An antibody Fv against a putative sigma 54 modulation protein

The starting design was an antibody Fv that sat across a largely helical face of its target, the putative sigma 54 modulation protein/ribosomal protein S30EA from Alphaproteobacteria. All structures and binding changes here were computed rather than measured.

Target: MELKLEGRQMDIGNELRDRITTRLQTLDQRFGPITHARVSIERKSHNNEQRAEVKTVINVPGNTISSTKEAATVIPAVNEALDTLTMELQTWAEKNKKSHTRP

Starting design: VH: QVQLQQSGAELVRAGSSVKMSCKASGYTFTSSDINWVKQRPGQGLEWIGYIQPSNDRTSYNEKFKGKTTLTVDRSSSTAYMQLRSLTSEDAAVYFCARERTGTKSPSFFAMDSWGQGTTLTVSS VL: DIQMTQTTSSLSASLGDRVTISCRASQDSLWPVNWYQQKPDGTVKLLIYYDDKLYSGVPSRFSGSGSGTDYSLTISNLEHEDIATYFCQQLYNNRFTFGGGTKLEIK

Predicted complex (target, then binder):
Amino acid sequence: MELKLEGRQMDIGNELRDRITTRLQTLDQRFGPITHARVSIERKSHNNEQRAEVKTVINVPGNTISSTKEAATVIPAVNEALDTLTMELQTWAEKNKKSHTRP
Amino acid sequence: QVQLQQSGAELVRAGSSVKMSCKASGYTFTSSDINWVKQRPGQGLEWIGYIQPSNDRTSYNEKFKGKTTLTVDRSSSTAYMQLRSLTSEDAAVYFCARERTGTKSPSFFAMDSWGQGTTLTVSS
Amino acid sequence: DIQMTQTTSSLSASLGDRVTISCRASQDSLWPVNWYQQKPDGTVKLLIYYDDKLYSGVPSRFSGSGSGTDYSLTISNLEHEDIATYFCQQLYNNRFTFGGGTKLEIK
Repeated sequence: MELKLEGRQMDIGNELRDRITTRLQTLDQRFGPITHARVSIERKSHNNEQRAEVKTVINVPGNTISSTKEAATVIPAVNEALDTLTMELQTWAEKNKKSHTRP
Repeated sequence: QVQLQQSGAELVRAGSSVKMSCKASGYTFTSSDINWVKQRPGQGLEWIGYIQPSNDRTSYNEKFKGKTTLTVDRSSSTAYMQLRSLTSEDAAVYFCARERTGTKSPSFFAMDSWGQGTTLTVSS
Repeated sequence: DIQMTQTTSSLSASLGDRVTISCRASQDSLWPVNWYQQKPDGTVKLLIYYDDKLYSGVPSRFSGSGSGTDYSLTISNLEHEDIATYFCQQLYNNRFTFGGGTKLEIK
């Protein structure tokens, strides 16, 4: 799995990078193969309220899966995006794996 | 009603192998991963590994690689765990547990149904 | 790997008490924390999933809280049936880790 992780209006520290990478690697092991993953995290300010937006784009054989989530802070937005990606990737994996198990 | 029915207690000689079973009912067997958990007397829970019934993918705790083999029989909705080269350290209760599957719930990977456990005793 | 630490291994309380069981992860994995109850007969049940969500059929006197590395299970109005050992659990690097457990006894 090739991963690109980008911050906008913020730097992504090594700890957050490692945690996101490890979570995506778990998804690859359980539901892959994932060939490429792009994660973009942007901090926004609107009317003195902070928001975080997380966009994910995952390439699997023959398909692209994407998610965009927003929350008040970075960690909840990341979790929501990755949770949504987990559900969608699981659905893709079930459709693509079952056809190979029939005699 | 989801149920995981485990095989009965085992008494096995040190150095030999044992294979225990976990029969699932009340849900689609291939829709959820099956985890195995060890508990020695008076001790906590220790994760052994999982198997995905739909595709036979496994993941093992490093401590149990080489010790443990996880398999499934999809036709009987049964998961199996084999332990080899038994020692006194392997004497424990072994649980199987299903990971939660939800159409709406965000509880990915929670073990929401547990078998009753299989007690393994190892004789010298 | 991640370690889940429950520093209190045994806890004694009275009926009707409010008790809190702590669990600390060695790092924030971005995975939810789950809580399990093991009764004295060995039966294991899921109580709390995804940090603070009550599993179906679990009494509302159980609640979960926490974020990052620090998590808690709270039992309000302690009852005799709550005699059990309680385990936290998390996934990291495609591996599950349980806390060491906290045994709850009623005075």

Numbering runs sequentially along each chain. Target R30 formed salt bridges with VH D33 and E99 and lay against VH Y50 and F109, while VH Q52 and R57 hydrogen-bonded to its backbone. VL CDR-L1 and CDR-L3 followed the helix from target D18 to R30, and VH F108 and VL Y50 met another helix around target D83. Each candidate was built on the best design so far, the template.

1. I'd call VL N93T with VL N94K a heavy loser for predicted binding. In CDR-L3, N93 had rested on target T22, while N94 had hydrogen-bonded to target T26, Q29 and R30. The candidate could not be placed reliably, so repulsion between the lysine and target R30 was only a plausible cause.

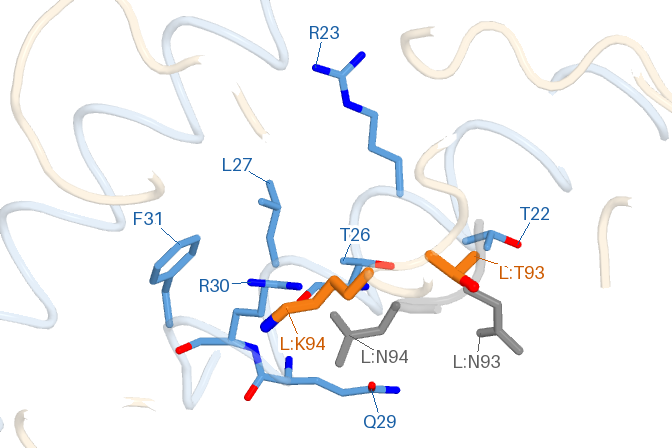
VL N93T and N94K overlaid on the template near target T22, T26, Q29 and R30, with old side chains gray, new ones orange and target residues blue. Throughout, dashed lines are the polar contacts of just the one model drawn; the description keeps to bonds found in a majority of the models.

2. For VH D33Y with VH F108V, the model expected binding to fall sharply. The tyrosine removed a CDR-H1 charge that had paired with target R30, and the valine replaced a CDR-H3 ring that had covered target D83, T86 and M87. No dependable complex emerged, and either loss could have been responsible.

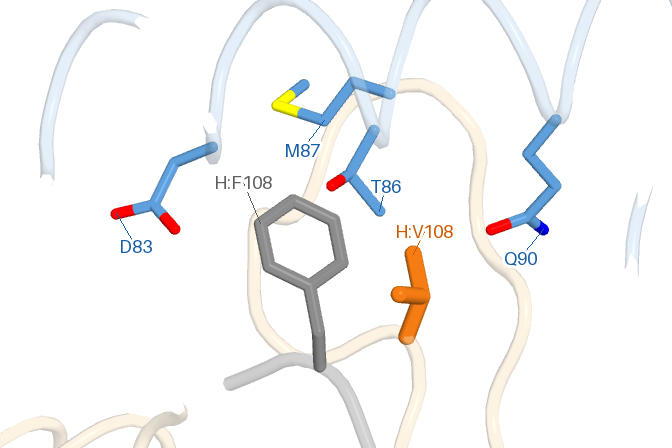
VH F108V beside target D83, T86, M87 and Q90.

3. With VH D33G and VH R57N, the complex was predicted to form far less readily. D33 again gave up its salt bridge, and asparagine was probably too short to replace R57, which had reached from CDR-H2 to the backbone of target Q29, R30 and G32. The new contacts were too uncertain to read.

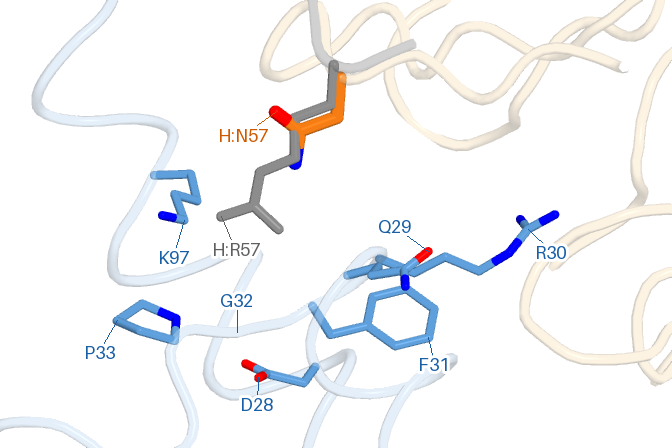
VH R57N overlaid on the template near target Q29, R30 and G32.

4. VH Y50H with VL N94Y was, I'd say, a big loser for modelled binding. Histidine shrank the CDR-H2 ring lying against target R30, and tyrosine put bulk where a compact amide had made hydrogen bonds. Both plausibly disturbed that arginine's surroundings, though there was no trustworthy structure to check.

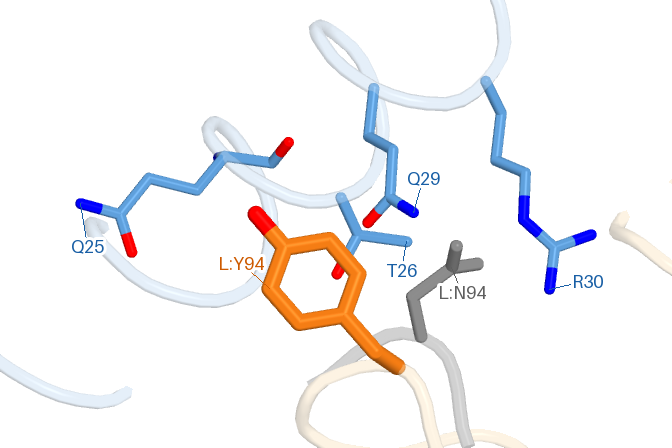
VL N94Y beside target Q25, T26, Q29 and R30.

5. For VH G102D with VL S29A, the model expected binding to rise, and both entered the template. Neither original residue had held the target steadily. Afterwards D102 in CDR-H3 only grazed target Q90, and A29 in CDR-L1 still made no lasting contact, so the contacts did not explain the gain.

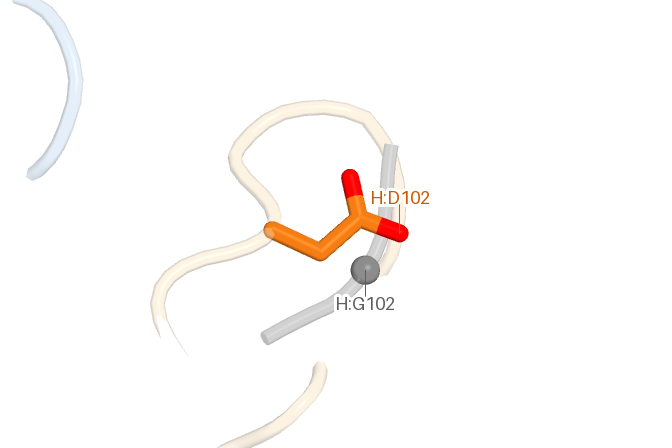
VH G102D, with no target residue near enough to draw.

6. After VL L30G and VL Y50R, the complex was predicted to form more readily, and both were carried forward. L30 had leaned on target R19 and made a backbone hydrogen bond to target R23, whereas glycine only brushed them. In CDR-L2, Y50 had hydrogen-bonded to target D83, but R50 found no steady partner. Its charge may have suited that acidic neighbour, though direct contacts did not account for the improvement.

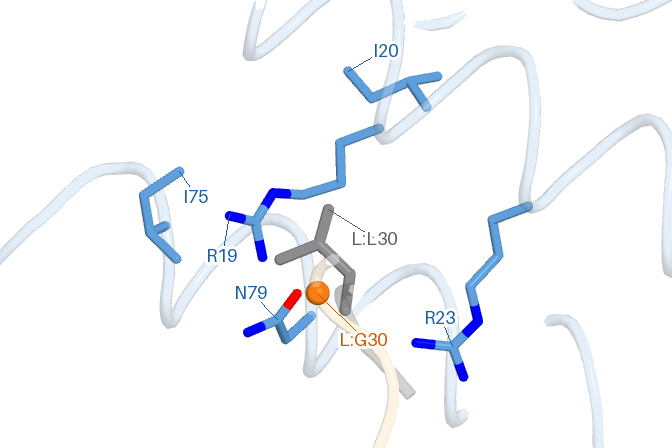
VL L30G beside target R19, R23, I75 and N79.

7. I'd call VL L91E with VL Y92F a loser by a wide margin in predicted binding. In CDR-L3, L91 had skimmed target T26 and R30, and Y92 had rested on target T22. Partly burying a carboxylate might have been costly, but the candidate's placement was unresolved.

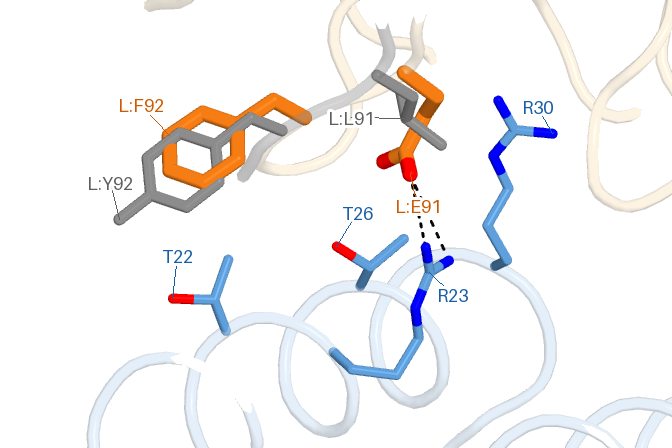
VL L91E and Y92F beside target T22, R23, T26 and R30.

8. For VH R57K with VH T103P, the model expected binding roughly to hold, and the template stayed. Lysine kept the hydrogen bond to the target's Q29 backbone but lost those to R30 and G32. Proline extended a CDR-H3 contact from target Q90 to T91 and E94, while VH T101 and F108 gained packing on target F31 and T86, respectively. The gains and losses may have cancelled.

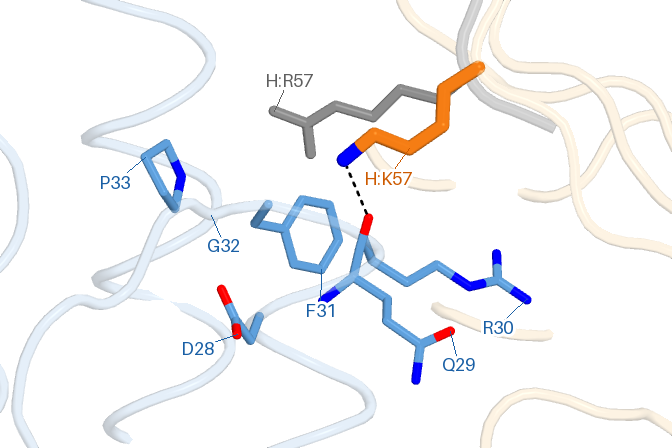
VH R57K beside target Q29, R30 and G32.

9. With VH S105A and VH F109R, the modelled complex formed much less readily. In CDR-H3, S105 had lacked a steady partner, but F109 had lain against target R30 and F31. I suspected the exchange of an aromatic ring for a positive charge beside an arginine, although no reliable structure confirmed it.

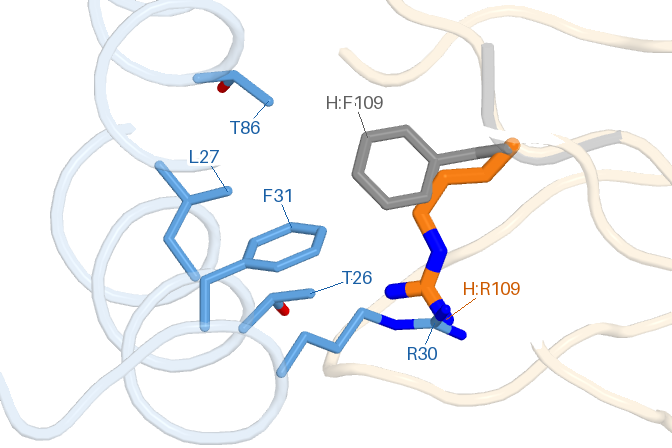
VH F109R overlaid on the template near target T26, R30 and F31.

10. I'd rate VH R57H with VL L91I a severe loser for computed binding. Histidine lacked arginine's reach toward the target backbone, and the beta-branched isoleucine might have shifted CDR-L3 near target T26 and R30. The model could not seat this Fv convincingly, leaving both explanations open.

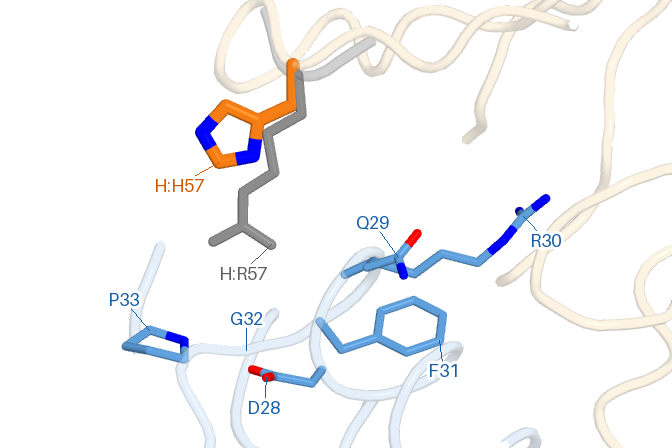
VH R57H overlaid on the template near target Q29, R30 and G32.

11. For VH T101M with VL P32G, binding was expected to rise, and both joined the template. T101 had grazed target Q90, but M101 made no steady contact, nor did VL position 32 before or after. Instead VL W31 gained packing on target L27 and T86, and VL N93 on target T22. Removing the adjacent proline perhaps let the tryptophan settle, though neither mutation was tested alone.

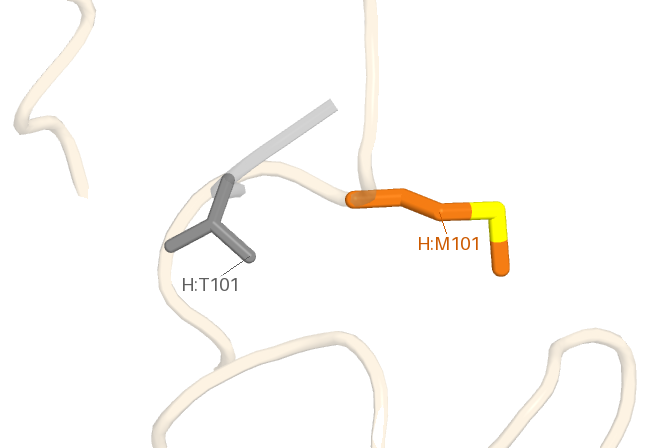
VH T101M, with the earlier binder overlaid on the new pose and no target residue near enough to draw.

12. Given VH R57S and VL G30Y, the complex was predicted to form far less readily. Serine was probably too short for R57's bonds to the target backbone, and tyrosine may have distorted CDR-L1, where the G30 backbone now hydrogen-bonded to target R23. The resulting arrangement was too uncertain to interpret.

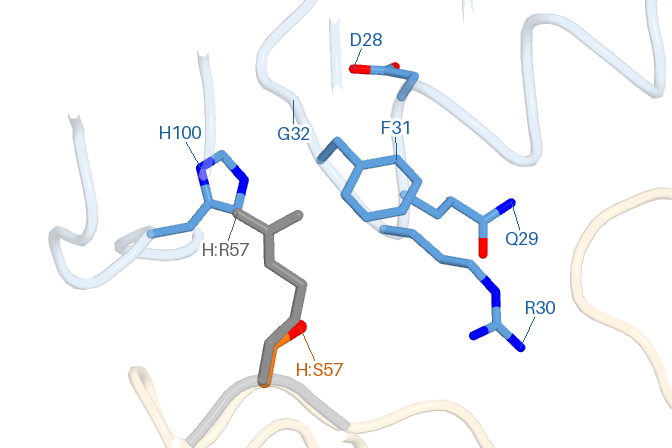
VH R57S overlaid on the template near target Q29, R30 and G32.

13. I'd call VH P106M with VL N94K a major loser for predicted binding. P106 had rested on target M87 and may have braced CDR-H3, while lysine again replaced the amide bonded to target Q29 and R30. As in candidate 1, no credible placement emerged, which cast suspicion on N94K without isolating it.

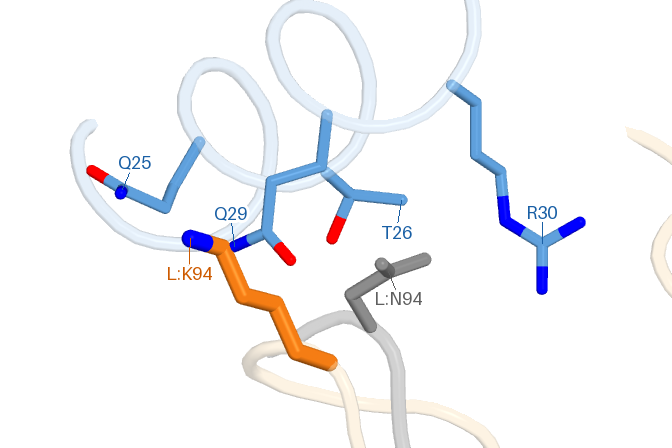
VL N94K overlaid on the template near target T26, Q29 and R30.

14. For VH K104E with VL D28W, the model expected binding to fall. VH position 104 lost a glancing contact with target M87. In CDR-L1, tryptophan traded D28's salt bridge with target R19 for packing against target E15, R19 and I75. VH F109 and VL W31 also gained contacts with target T26, but these additions apparently did not repay the losses.

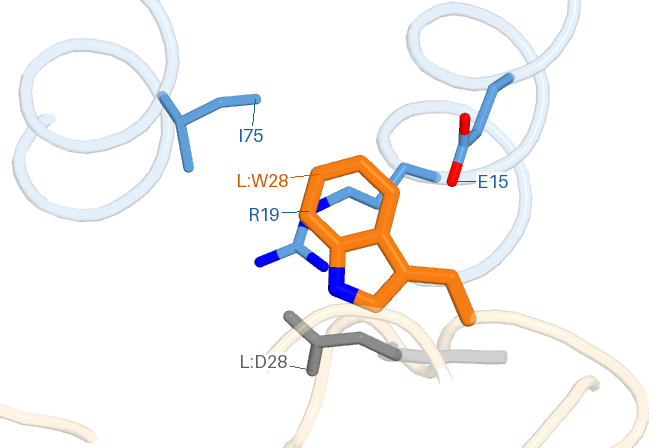
VL D28W beside target E15, R19 and I75.

15. With VL W31F and VL N94S, the complex was expected to form much less readily. Phenylalanine retained target R23 and T26 but lost L27 and T86. Serine kept the hydrogen bonds to target T26 and Q29, but lost the bond to R30 and the packing on Q29. Both side chains seemed too small, despite new VH P106 contacts with target D83 and T86.

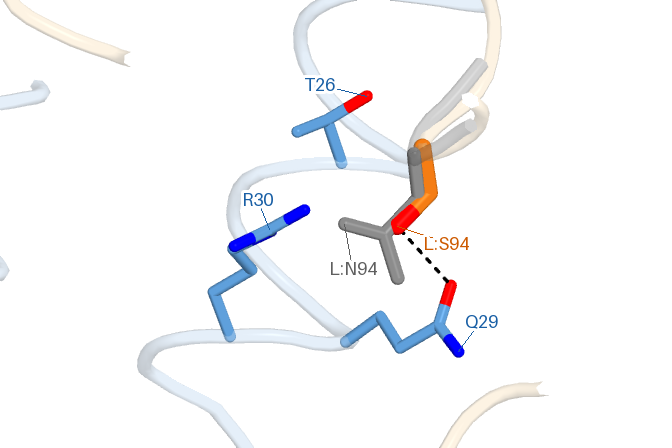
VL N94S beside target T26, Q29 and R30.

16. I'd judge VH Y50H with VL Y92F a loser for modelled binding. Histidine scarcely reached target R30, where tyrosine had packed, and phenylalanine stayed on target T22 but lost the hydrogen bond to target D18. The drop was milder than in candidates 4 and 7, hinting that VL N94Y and L91E had added harm there, although the templates differed.

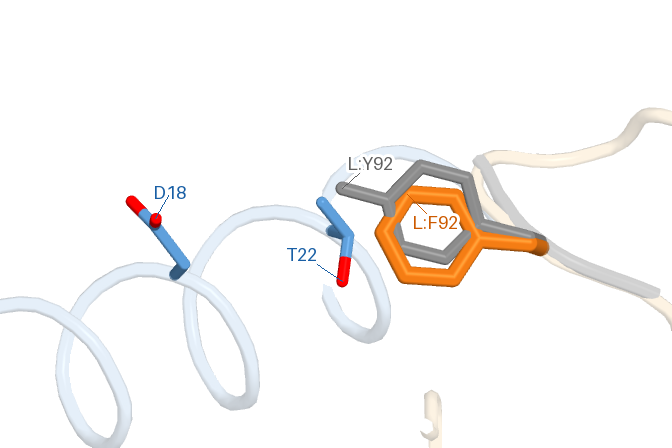
VL Y92F beside target D18 and T22.

The best design was candidate 11, predicted to bind far better than the start. It carried VH T101M and G102D with VL S29A, L30G, P32G and Y50R. In its confidently modelled interface, VL R50 formed a salt bridge with target D83.

Final design: VH: QVQLQQSGAELVRAGSSVKMSCKASGYTFTSSDINWVKQRPGQGLEWIGYIQPSNDRTSYNEKFKGKTTLTVDRSSSTAYMQLRSLTSEDAAVYFCARERMDTKSPSFFAMDSWGQGTTLTVSS VL: DIQMTQTTSSLSASLGDRVTISCRASQDAGWGVNWYQQKPDGTVKLLIYRDDKLYSGVPSRFSGSGSGTDYSLTISNLEHEDIATYFCQQLYNNRFTFGGGTKLEIK

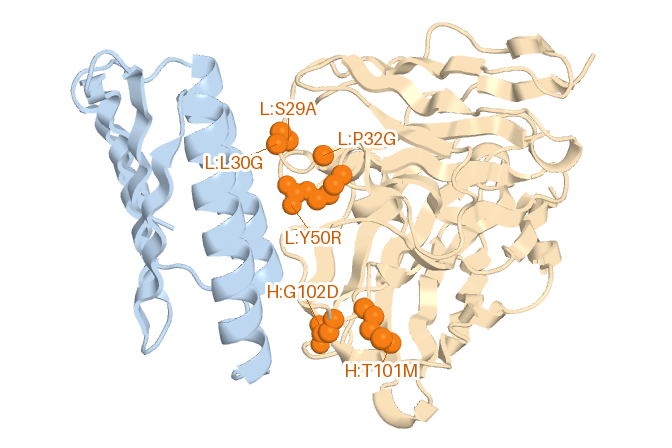
The final complex, with the target pale blue, the binder pale orange and side chains that differ from the start as orange spheres.

The predictions favored a binder that surrounded target R30 with acids at VH 33 and 99, aromatic rings at VH 50 and 109, and a compact asparagine at VL 94. VH Q52 and a long, basic side chain at VH 57 held the target backbone there. Along the helices, they favored VL W31 spanning target R23, T26, L27 and T86, VL Y92 reaching target D18, and complementary charges, with VL D28 facing target R19 and VL R50 facing target D83.

Every predicted gain included a smaller CDR-L1 residue, at VL 29, 30 or 32, though always alongside another mutation. With the same caution about paired changes, the things to avoid were removing the acid at VH 33, shortening VH 57 below lysine's reach, replacing VL N94, putting a positive charge at VH 109, and shrinking the rings at VH 50 or VL 31.